Client: The target is a nucleotidyltransferase family protein from Pseudomonadota: MKAFILAAGRGQRLQPLTNHTPKPLVEVHGKPLLLHHLLALKKAGFRDIVINVSWLGEQIIDFLKSQTPSGLHITISDERNQALETGGGMLKALKYLGESPFLSINADVFTDIDYSLLKKPSLNNDLLRLVLVPNPEHNRAGDFSIVQNRLCQATANQQTYTYSGIGIYSPVLYHSVQHRRNEPFSVVPLIHQAIKNKQAGGYIYTGHWTDVGTIERFAELNQR

The starting nanobody, numbered sequentially rather than by an antibody scheme, is: AVQLQASGGGFVQPGGSLRLSCAASGFTFKTYGMGWFRQAPGKEREFVSAILWSSGSTYYADSVKGRFTISRDNSKNTVYLQMNSLRAEDTATYYCARADFFTIGADGFRPDADVWGQGTQVTVSS

Folding the sequences together gives this model.
């Protein structure tokens, strides 16, 4: 199973820190966020990892050249001319992710999840399965509902959860949008279409998870 | 149609210099990494040098470090390879290539080319 790390984000809410350091290289507990993900992926038995870059992407490339853990093979998708967003970035990366399900990880999360639990050789009829977390203070409304591991649109009468930035995606999800190659677009409309077609699953994770989205959350995380 | 036209090859004595050029057309040049590869008779094509988009970051095979310099001019849609202190083992057909993917593995840092030029011959002999 291959993994895709979304590392092309600007990190505007972490300014001025991210004016000179790309968000994936911001240190949490003495290690760059990106290194936390690479070590966790290696421990889980992943070998082939695709990473997109944009803002300050040369620093990320230089870091990967010197600090990639042994036994990993990294493919870098260079988006520095135009960030392609989540959907566009995944579509471009399919060249190296192949035709089997892949694990997608947002680089700006910090988590203790065991990625080996997400290694799936097949999704059967599903096009995606998302890892959801309890709603943080900054997203109390949530993103989705879930019933018996089936992803649903959020409704007023069901408990909602937040998408963790971690999910399993089938390349088949992108078959209808191949014409959008090299265009920026969000994966969210494709997720909603998969929900509508009953091709979307999910899991709830209640362990440690933080999206490192503001200077305040970054500082709190490092004091733990 | 995407095209890469390499030129500037020729015959040169050991210790001499050549400058290769690669003119690009049919795509947005500044959005792609560019590289040079070479192939000697009876050998596999091998990486020589790469240059990333806009940053000017450059990468070299160990065999050419300190002797070769890659550069690009986005206003002319052209990538260059300045080859100094040439040796007989530098004799090869040199190909320019386009890439927006790069790999890091046991073989080190490499561009993964999706478009190739026709190549230009470099012959280093006394």
């Amino acid at each position: 199973m291959k993994a895709f790390i979304l590392a092309a984000g600007r990190g505007q809410r972490l300014q001025p820190l991210t004016n000179h350091t790309p968000k994936p290289l911001v240190e949490v507990h003495g290690k760059p966020l990106l290194l936390h993900h690479l070590l966790a992926l290696k421990k889980a038995g992943f070998r082939d990892i695709v990473i997109n870059v944009s803002w300050l992407g040369e620093q990320i490339i230089d870091f990967l050249k010197s600090q990639t853990p042994s036994g990993l093979h990294i493919t870098i998708s260079d988006e520095r001319n135009q960030a392609l967003e989540t959907g566009g970035g995944m579509l471009k990366a399919l060249k190296y992710l192949g035709e089997s399900p892949f694990l997608s990880i947002n680089a700006d999360v910090f988590t203790d999840i065991d990625y080996s639990l997400l290694k799936k050789p097949s999704l059967n009829n599903d096009l995606l399965r998302l890892v959801l977390v309890p709603n943080p203070e900054h997203n109390r409304a949530g993103d989705f509902s879930i019933v018996q591991n089936r992803l649903c649109q959020a409704t007023a009468n069901q408990q909602t959860y937040t998408y963790s930035g971690i999910g399993i995606y089938s390349p088949v999800l992108y078959h209808s949008v191949q014409h959008r190659r090299n265009e920026p677009f969000s994966v969210v409309p494709l997720i909603h279409q998969a929900i509508k077609n009953k091709q979307a699953g999910g899991y709830i994770y209640t362990g440690h998870w933080t999206d490192v989205g503001t200077i305040e959350r970054f500082a709190e995380l490092n004091q733990r | 149609a995407v095209q890469l036209q390499a030129s500037g090859g020729g015959f040169v004595q050991p210790g001499g210099s050549l400058r290769l050029s690669c003119a690009a057309s049919g795509f947005t040049f500044k959005t792609y990494g560019m590289g040079w590869f070479r192939q000697a008779p009876g050998k596999e094509r091998e990486f020589v040098s790469a240059i990333l988009w806009s940053s000017g970051s450059t990468y070299y095979a160990d065999s050419v470090k300190g002797r070769f310099t890659i550069s690009r001019d986005n206003s002319k849609n052209t990538v260059y390879l300045q080859m100094n202190s040439l040796r007989a083992e530098d004799t090869a057909t040199y190909y320019c290539a386009r890439a927006d993917f790069f790999t890091i593995g046991a073989d080190g840092f490499r561009p993964d080319a999706d478009v190739w030029g026709q190549g230009t011959q470099v012959t280093v002999s006394s």

Consultant: The structures and binding effects here are all model predictions, so experiments might show something different.

Client: Does G105T hurt the nanobody's binding?

Consultant: Yes, predicted binding suffers badly. The binder's Gly105, in CDR3, only grazes the target's His73. Threonine adds bulk and restricts the backbone, but the variant cannot be placed reliably on the target, so the cause is unclear.

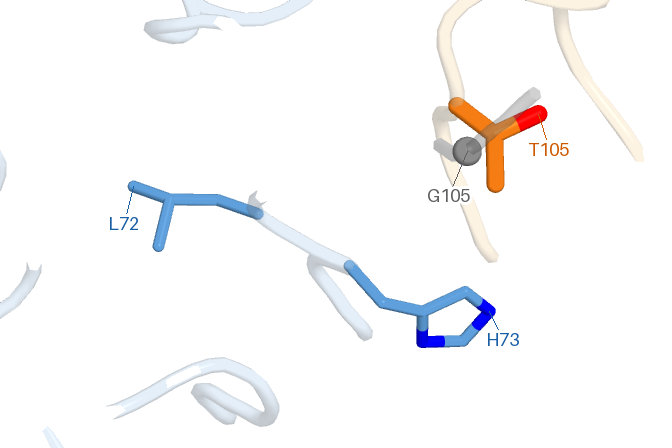
G105T laid onto the earlier pose, with the old residue gray, the new one orange and target Leu72 and His73 blue. These views use one predicted model apiece and draw its polar contacts as dashes; the description keeps to bonds found in a majority of the models.

Client: What happens to binding when the binder carries S57Q?

Consultant: It is predicted to deteriorate. Ser57 in CDR2 lightly brushes the target's Glu58. The longer glutamine may be awkward there, though there is no dependable structure to confirm it.

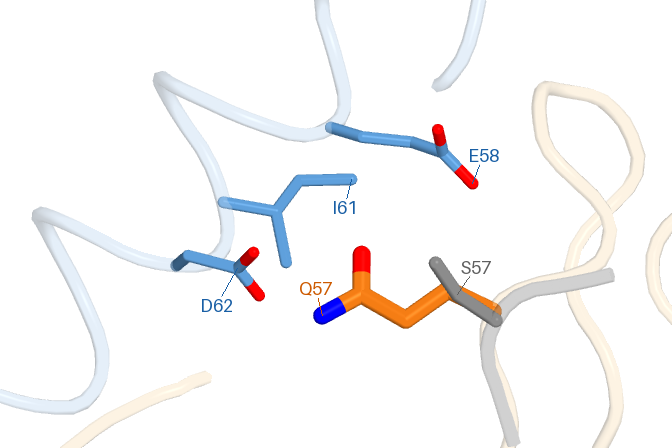
S57Q laid onto the earlier pose, near target Glu58, Ile61 and Asp62.

Client: Is the variant with D100G and F101T a weaker or stronger partner?

Consultant: Much weaker, the prediction suggests. In CDR3, Asp100 pairs its backbone with the target's Asp78 and forms a salt bridge to Lys92, while Phe101 rests against target Ser77, Lys92 and Tyr96. Without the charge and the ring, no convincing complex emerges, but neither mutation can be blamed alone.

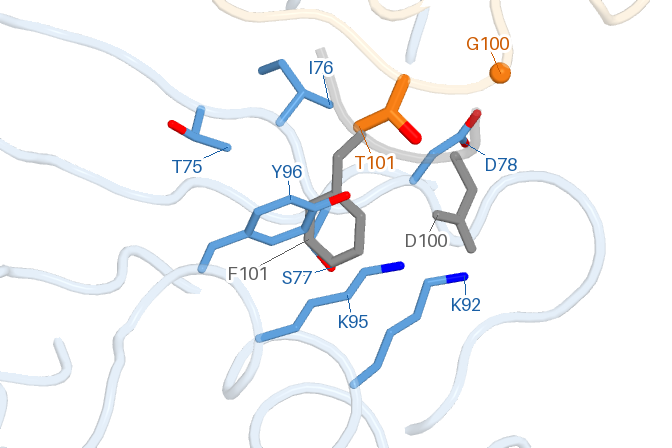
D100G and F101T beside target Ser77, Asp78, Lys92 and Tyr96.

Client: How does F101H alone look for binding?

Consultant: Poor; computed binding falls sharply. Histidine is smaller and more polar than phenylalanine, and in this sequence it may not sustain the fit against target Ser77, Lys92 and Tyr96. Its own contacts are too uncertain to read.

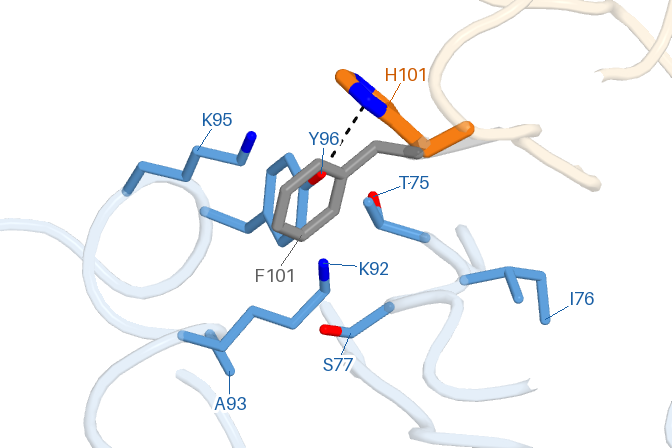
F101H among target Ser77, Lys92, Lys95 and Tyr96.

Client: Is L52V with F109W expected to enhance or reduce affinity?

Consultant: It is expected to do neither. The binder's Leu52 and Phe109 both lean on target Ile61, and Phe109 also on Lys65. The variant docks differently, with both new residues against target Leu117, so it says little about what the original site tolerates. The starting sequence remains the best design so far.

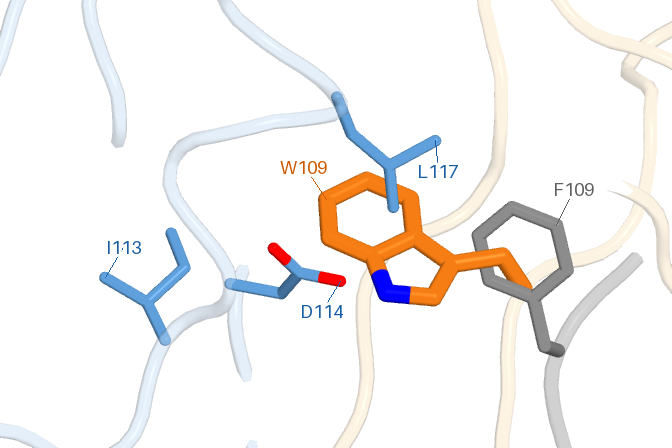
F109W near target Ile113, Asp114 and Leu117, with the old binder laid onto the new pose.

Client: Does F102Y hurt binding?

Consultant: No, it helps greatly in the prediction, and this becomes the best design so far. Phe102 in CDR3 lies against the target's Asp78 and shares a backbone hydrogen bond with Ile76. Tyrosine keeps that bond and settles against target Ile61 and Ile76. Better seating of the ring on these hydrophobic side chains may explain the gain, since the added hydroxyl has no evident partner.

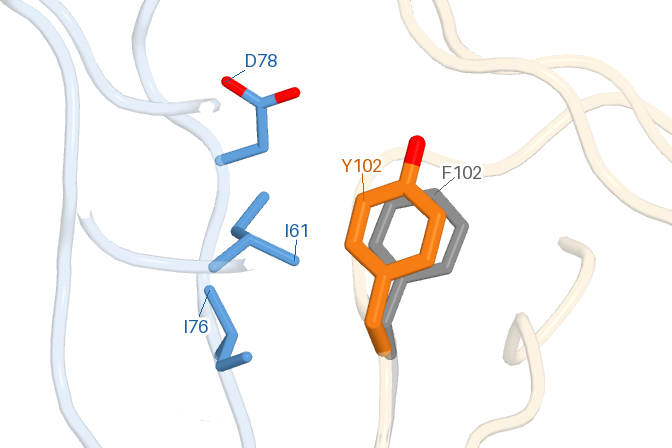
F102Y beside target Ile61, Ile76 and Asp78.

Client: What happens when that design carries I104Y?

Consultant: Modelled binding deteriorates severely. The binder's Ile104 nestles among target Leu64, Lys65 and Ile76, its backbone bonded to Ile74. Tyrosine is plausibly too large for that niche, and the variant finds no reliable placement.

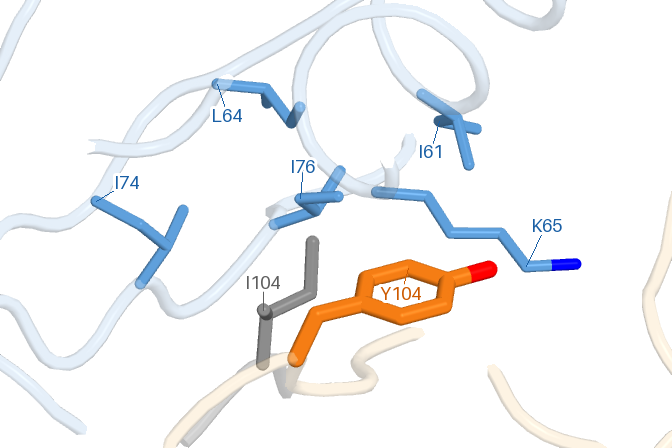
I104Y among target Leu64, Lys65, Ile74 and Ile76.

Client: Is the D112N variant a weaker or stronger partner?

Consultant: Apparently neither, as modelled. Both aspartate and asparagine at this CDR3 position touch and hydrogen-bond to the target's Tyr96, which suggests that the charge is dispensable. Asp112 stays.

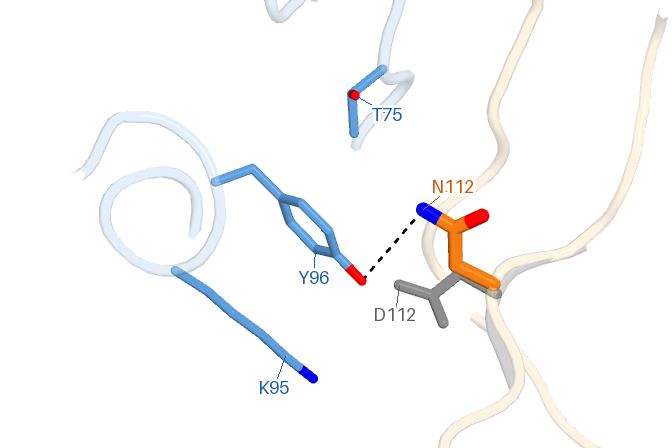
D112N near target Thr75, Lys95 and Tyr96.

Client: How does W53E with Y102F look?

Consultant: Poor; predicted binding declines. Trp53 in CDR2 covers target Gly57, Glu58, Asp78 and Arg80 and hydrogen-bonds to Asp78. Glutamate gains a salt bridge to Arg80 but covers less and puts a negative charge near Glu58. The binder's Phe102 retains the tyrosine's contacts, yet it undoes an earlier gain, so either mutation could contribute.

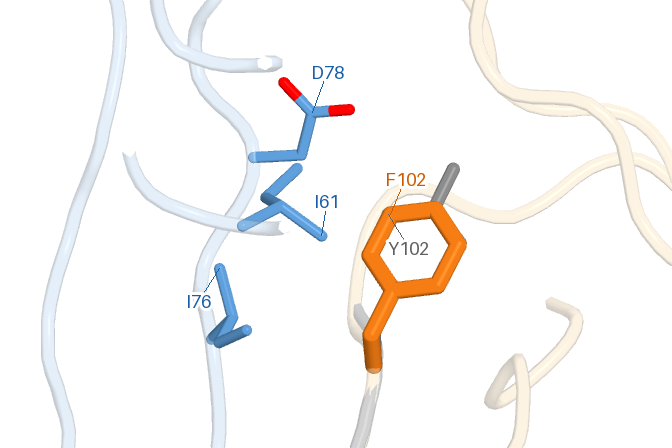
Y102F beside target Ile61, Ile76 and Asp78.

Client: Is D100P expected to enhance or reduce affinity?

Consultant: It is expected to reduce it greatly. Proline has neither the charge for Asp100's salt bridge to target Lys92 nor an amide hydrogen, which the backbone pairing with target Asp78 may need. That is an inference, as no trustworthy complex results.

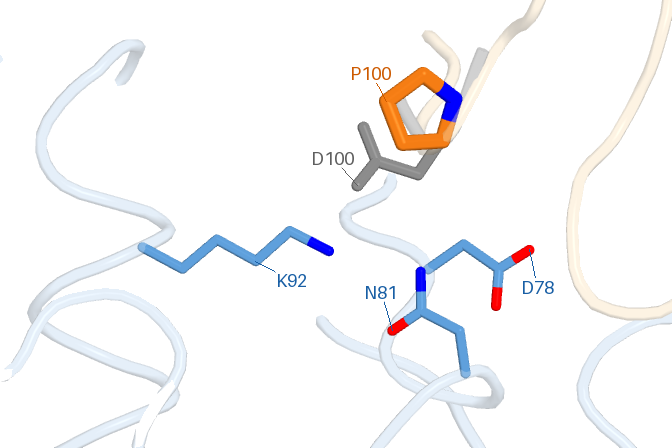
D100P laid onto the earlier pose, near target Asp78, Asn81 and Lys92.

Client: Do F101H and G105T together hurt binding?

Consultant: No, they are predicted to help greatly, and both enter the best design so far. His101 gives up phenylalanine's contacts with target Ser77 and Lys92 but stays against Tyr96 and hydrogen-bonds to it. Thr105 rests on target His73, which glycine only skims. The binder's Asp100 gains salt bridges to target Arg80 and Lys95, its Tyr32 moves from Asn81 to Arg80, and its Thr31 leaves Asn81.

Each mutation alone fares badly in the starting design. They may depend on each other, on the Tyr102 now present, or on both; these variants cannot tell us which.

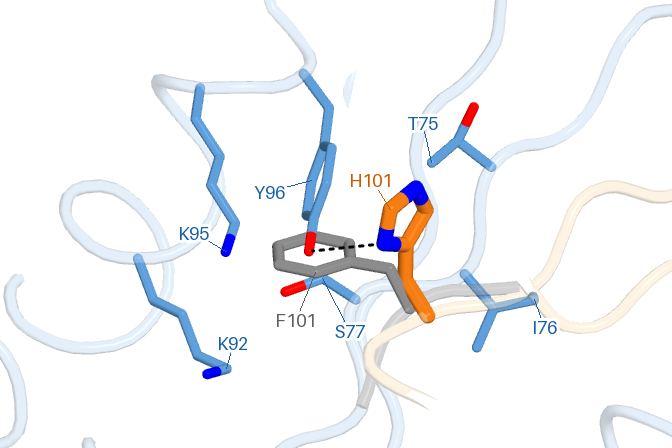
F101H beside target Ser77, Lys92, Lys95 and Tyr96.

Client: What happens to binding with S54E?

Consultant: It is computed to deteriorate sharply. Ser54 in CDR2 hydrogen-bonds to the target's Glu58 through both backbone and side chain. Glutamate keeps only the backbone bond and forms a salt bridge with target Arg80. The binder's Trp53 also meets Arg80, but its Tyr32 contact and Asp100 salt bridge there vanish, as does Ser57's bond to target Asp62. The new ion pair seems to displace more than it supplies.

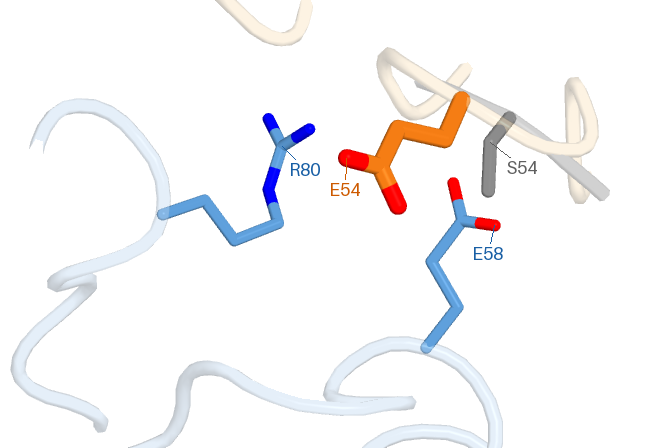
S54E with target Glu58 and Arg80.

Client: Is the S55G variant a weaker or stronger partner?

Consultant: Stronger, it appears from the prediction, so Gly55 joins the best design so far. Ser55 hydrogen-bonds to the target's Glu58, whereas glycine hardly reaches it, so the contacts do not explain the gain. Glycine may let CDR2 turn more comfortably.

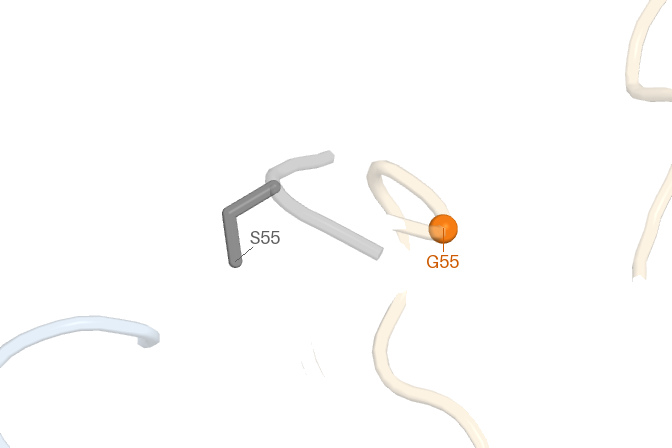
S55G with the old binder laid onto the new pose and no target residue close enough to draw.

Client: How does D100N look for binding?

Consultant: Poor; predicted binding drops steeply. Here Asp100 forms a salt bridge with target Lys95 and hydrogen-bonds to Tyr96 and, through the backbone, Arg80. Asparagine trades these for a backbone bond to target Asp78, and contacts shift in CDR1 and elsewhere. Since the two side chains are similar in size, the charge probably matters.

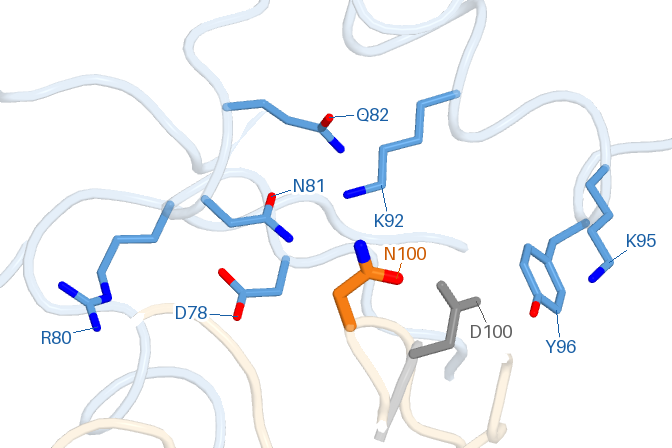
D100N among target Asp78, Arg80, Lys95 and Tyr96.

Client: Is W53V expected to enhance or reduce affinity?

Consultant: A large reduction is expected. The binder's Trp53 now spreads over target Gly57, Glu58, Ile61 and Asp78 and hydrogen-bonds to Glu58. Valine is hydrophobic but presumably too small to span that surface, and the variant's placement is uncertain.

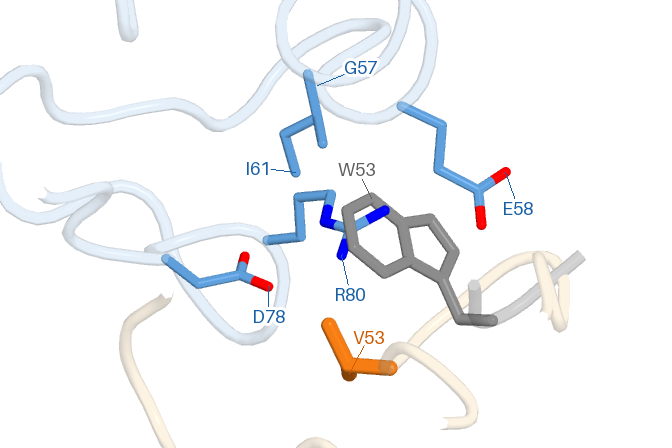
W53V near target Gly57, Glu58, Ile61, Asp78 and Arg80.

Client: Does K30S with Y32S hurt binding?

Consultant: Yes, modelled binding suffers heavily. In CDR1, neither lysine nor serine at position 30 holds a lasting contact. Tyr32 lies against target Arg80, while Ser32 merely brushes Asn81. The binder also loses Asp100's backbone bond to Arg80 and Ala106's contact with target Ser70. Losing the ring is the likelier cause, though no variant separates the two mutations.

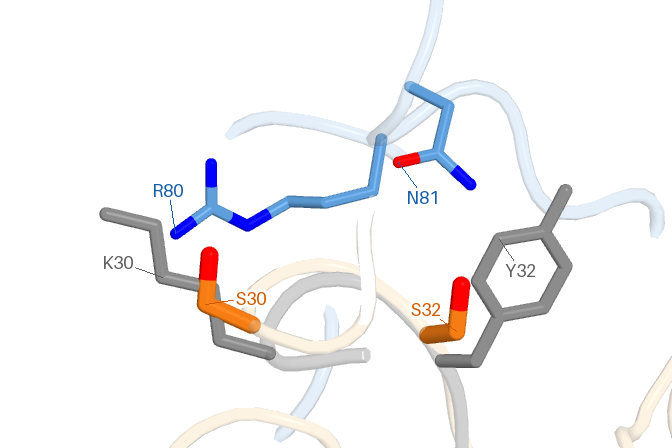
K30S and Y32S with target Arg80 and Asn81.

Client: What happens when the binder carries Y102L?

Consultant: Binding is predicted to be far weaker. Tyr102 lies across target Ile61, Ile76 and Asp78, its backbone paired with Ile76. Leucine yields no dependable complex, whereas phenylalanine does, suggesting that this spot needs a flat aromatic ring.

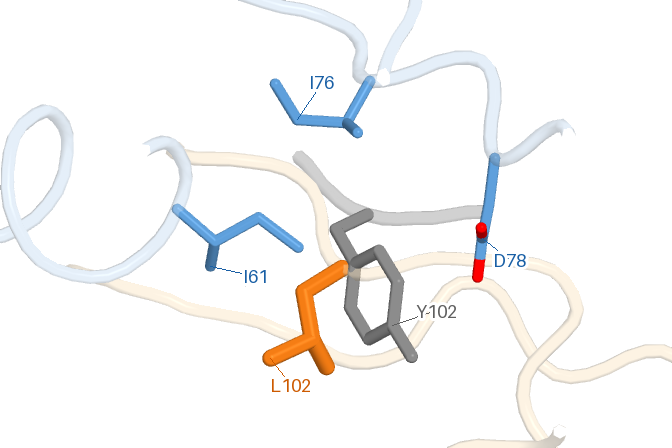
Y102L laid onto the earlier pose, beside target Ile61, Ile76 and Asp78.

Client: Which design is best overall?

Consultant: The one carrying S55G, F101H, F102Y and G105T. It has a confidently modelled interface and is predicted to bind far better than the start: AVQLQASGGGFVQPGGSLRLSCAASGFTFKTYGMGWFRQAPGKEREFVSAILWSGGSTYYADSVKGRFTISRDNSKNTVYLQMNSLRAEDTATYYCARADHYTITADGFRPDADVWGQGTQVTVSS

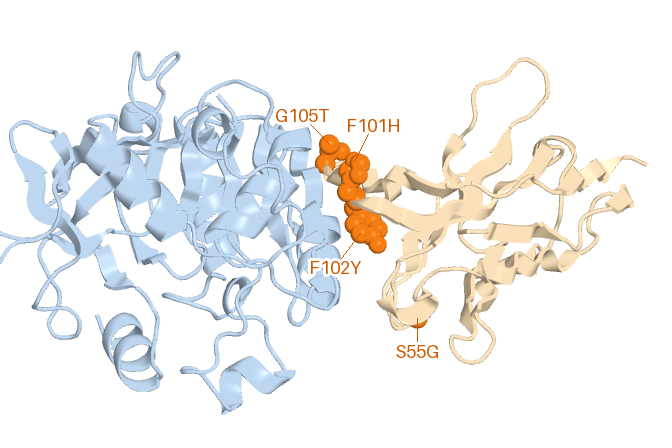
The final complex, with the target pale blue, the binder pale orange and side chains that differ from the start as orange spheres.

Client: What does this target want from a binder?

Consultant: The predictions favor a CDR3 that pairs its backbone with the target's strand at Ile74 and Ile76. On the binder, that goes with tyrosine at 102 and isoleucine at 104, which also reach the target's helix at Ile61 and Leu64. They favor a negative charge at binder position 100, facing target Lys95, and His101 with Thr105 against target Tyr96 and His73, a benefit seen only as a pair alongside Tyr102.

In the other loops, they favor the broad Trp53 and the small, polar Ser54 at target Glu58, glycine at 55, and probably Tyr32 against target Arg80. They argue against neutralizing binder position 100, removing the rings at 53 or 102, and placing tyrosine at 104, glutamine at 57 or glutamate at 54, even though that glutamate brings a new salt bridge.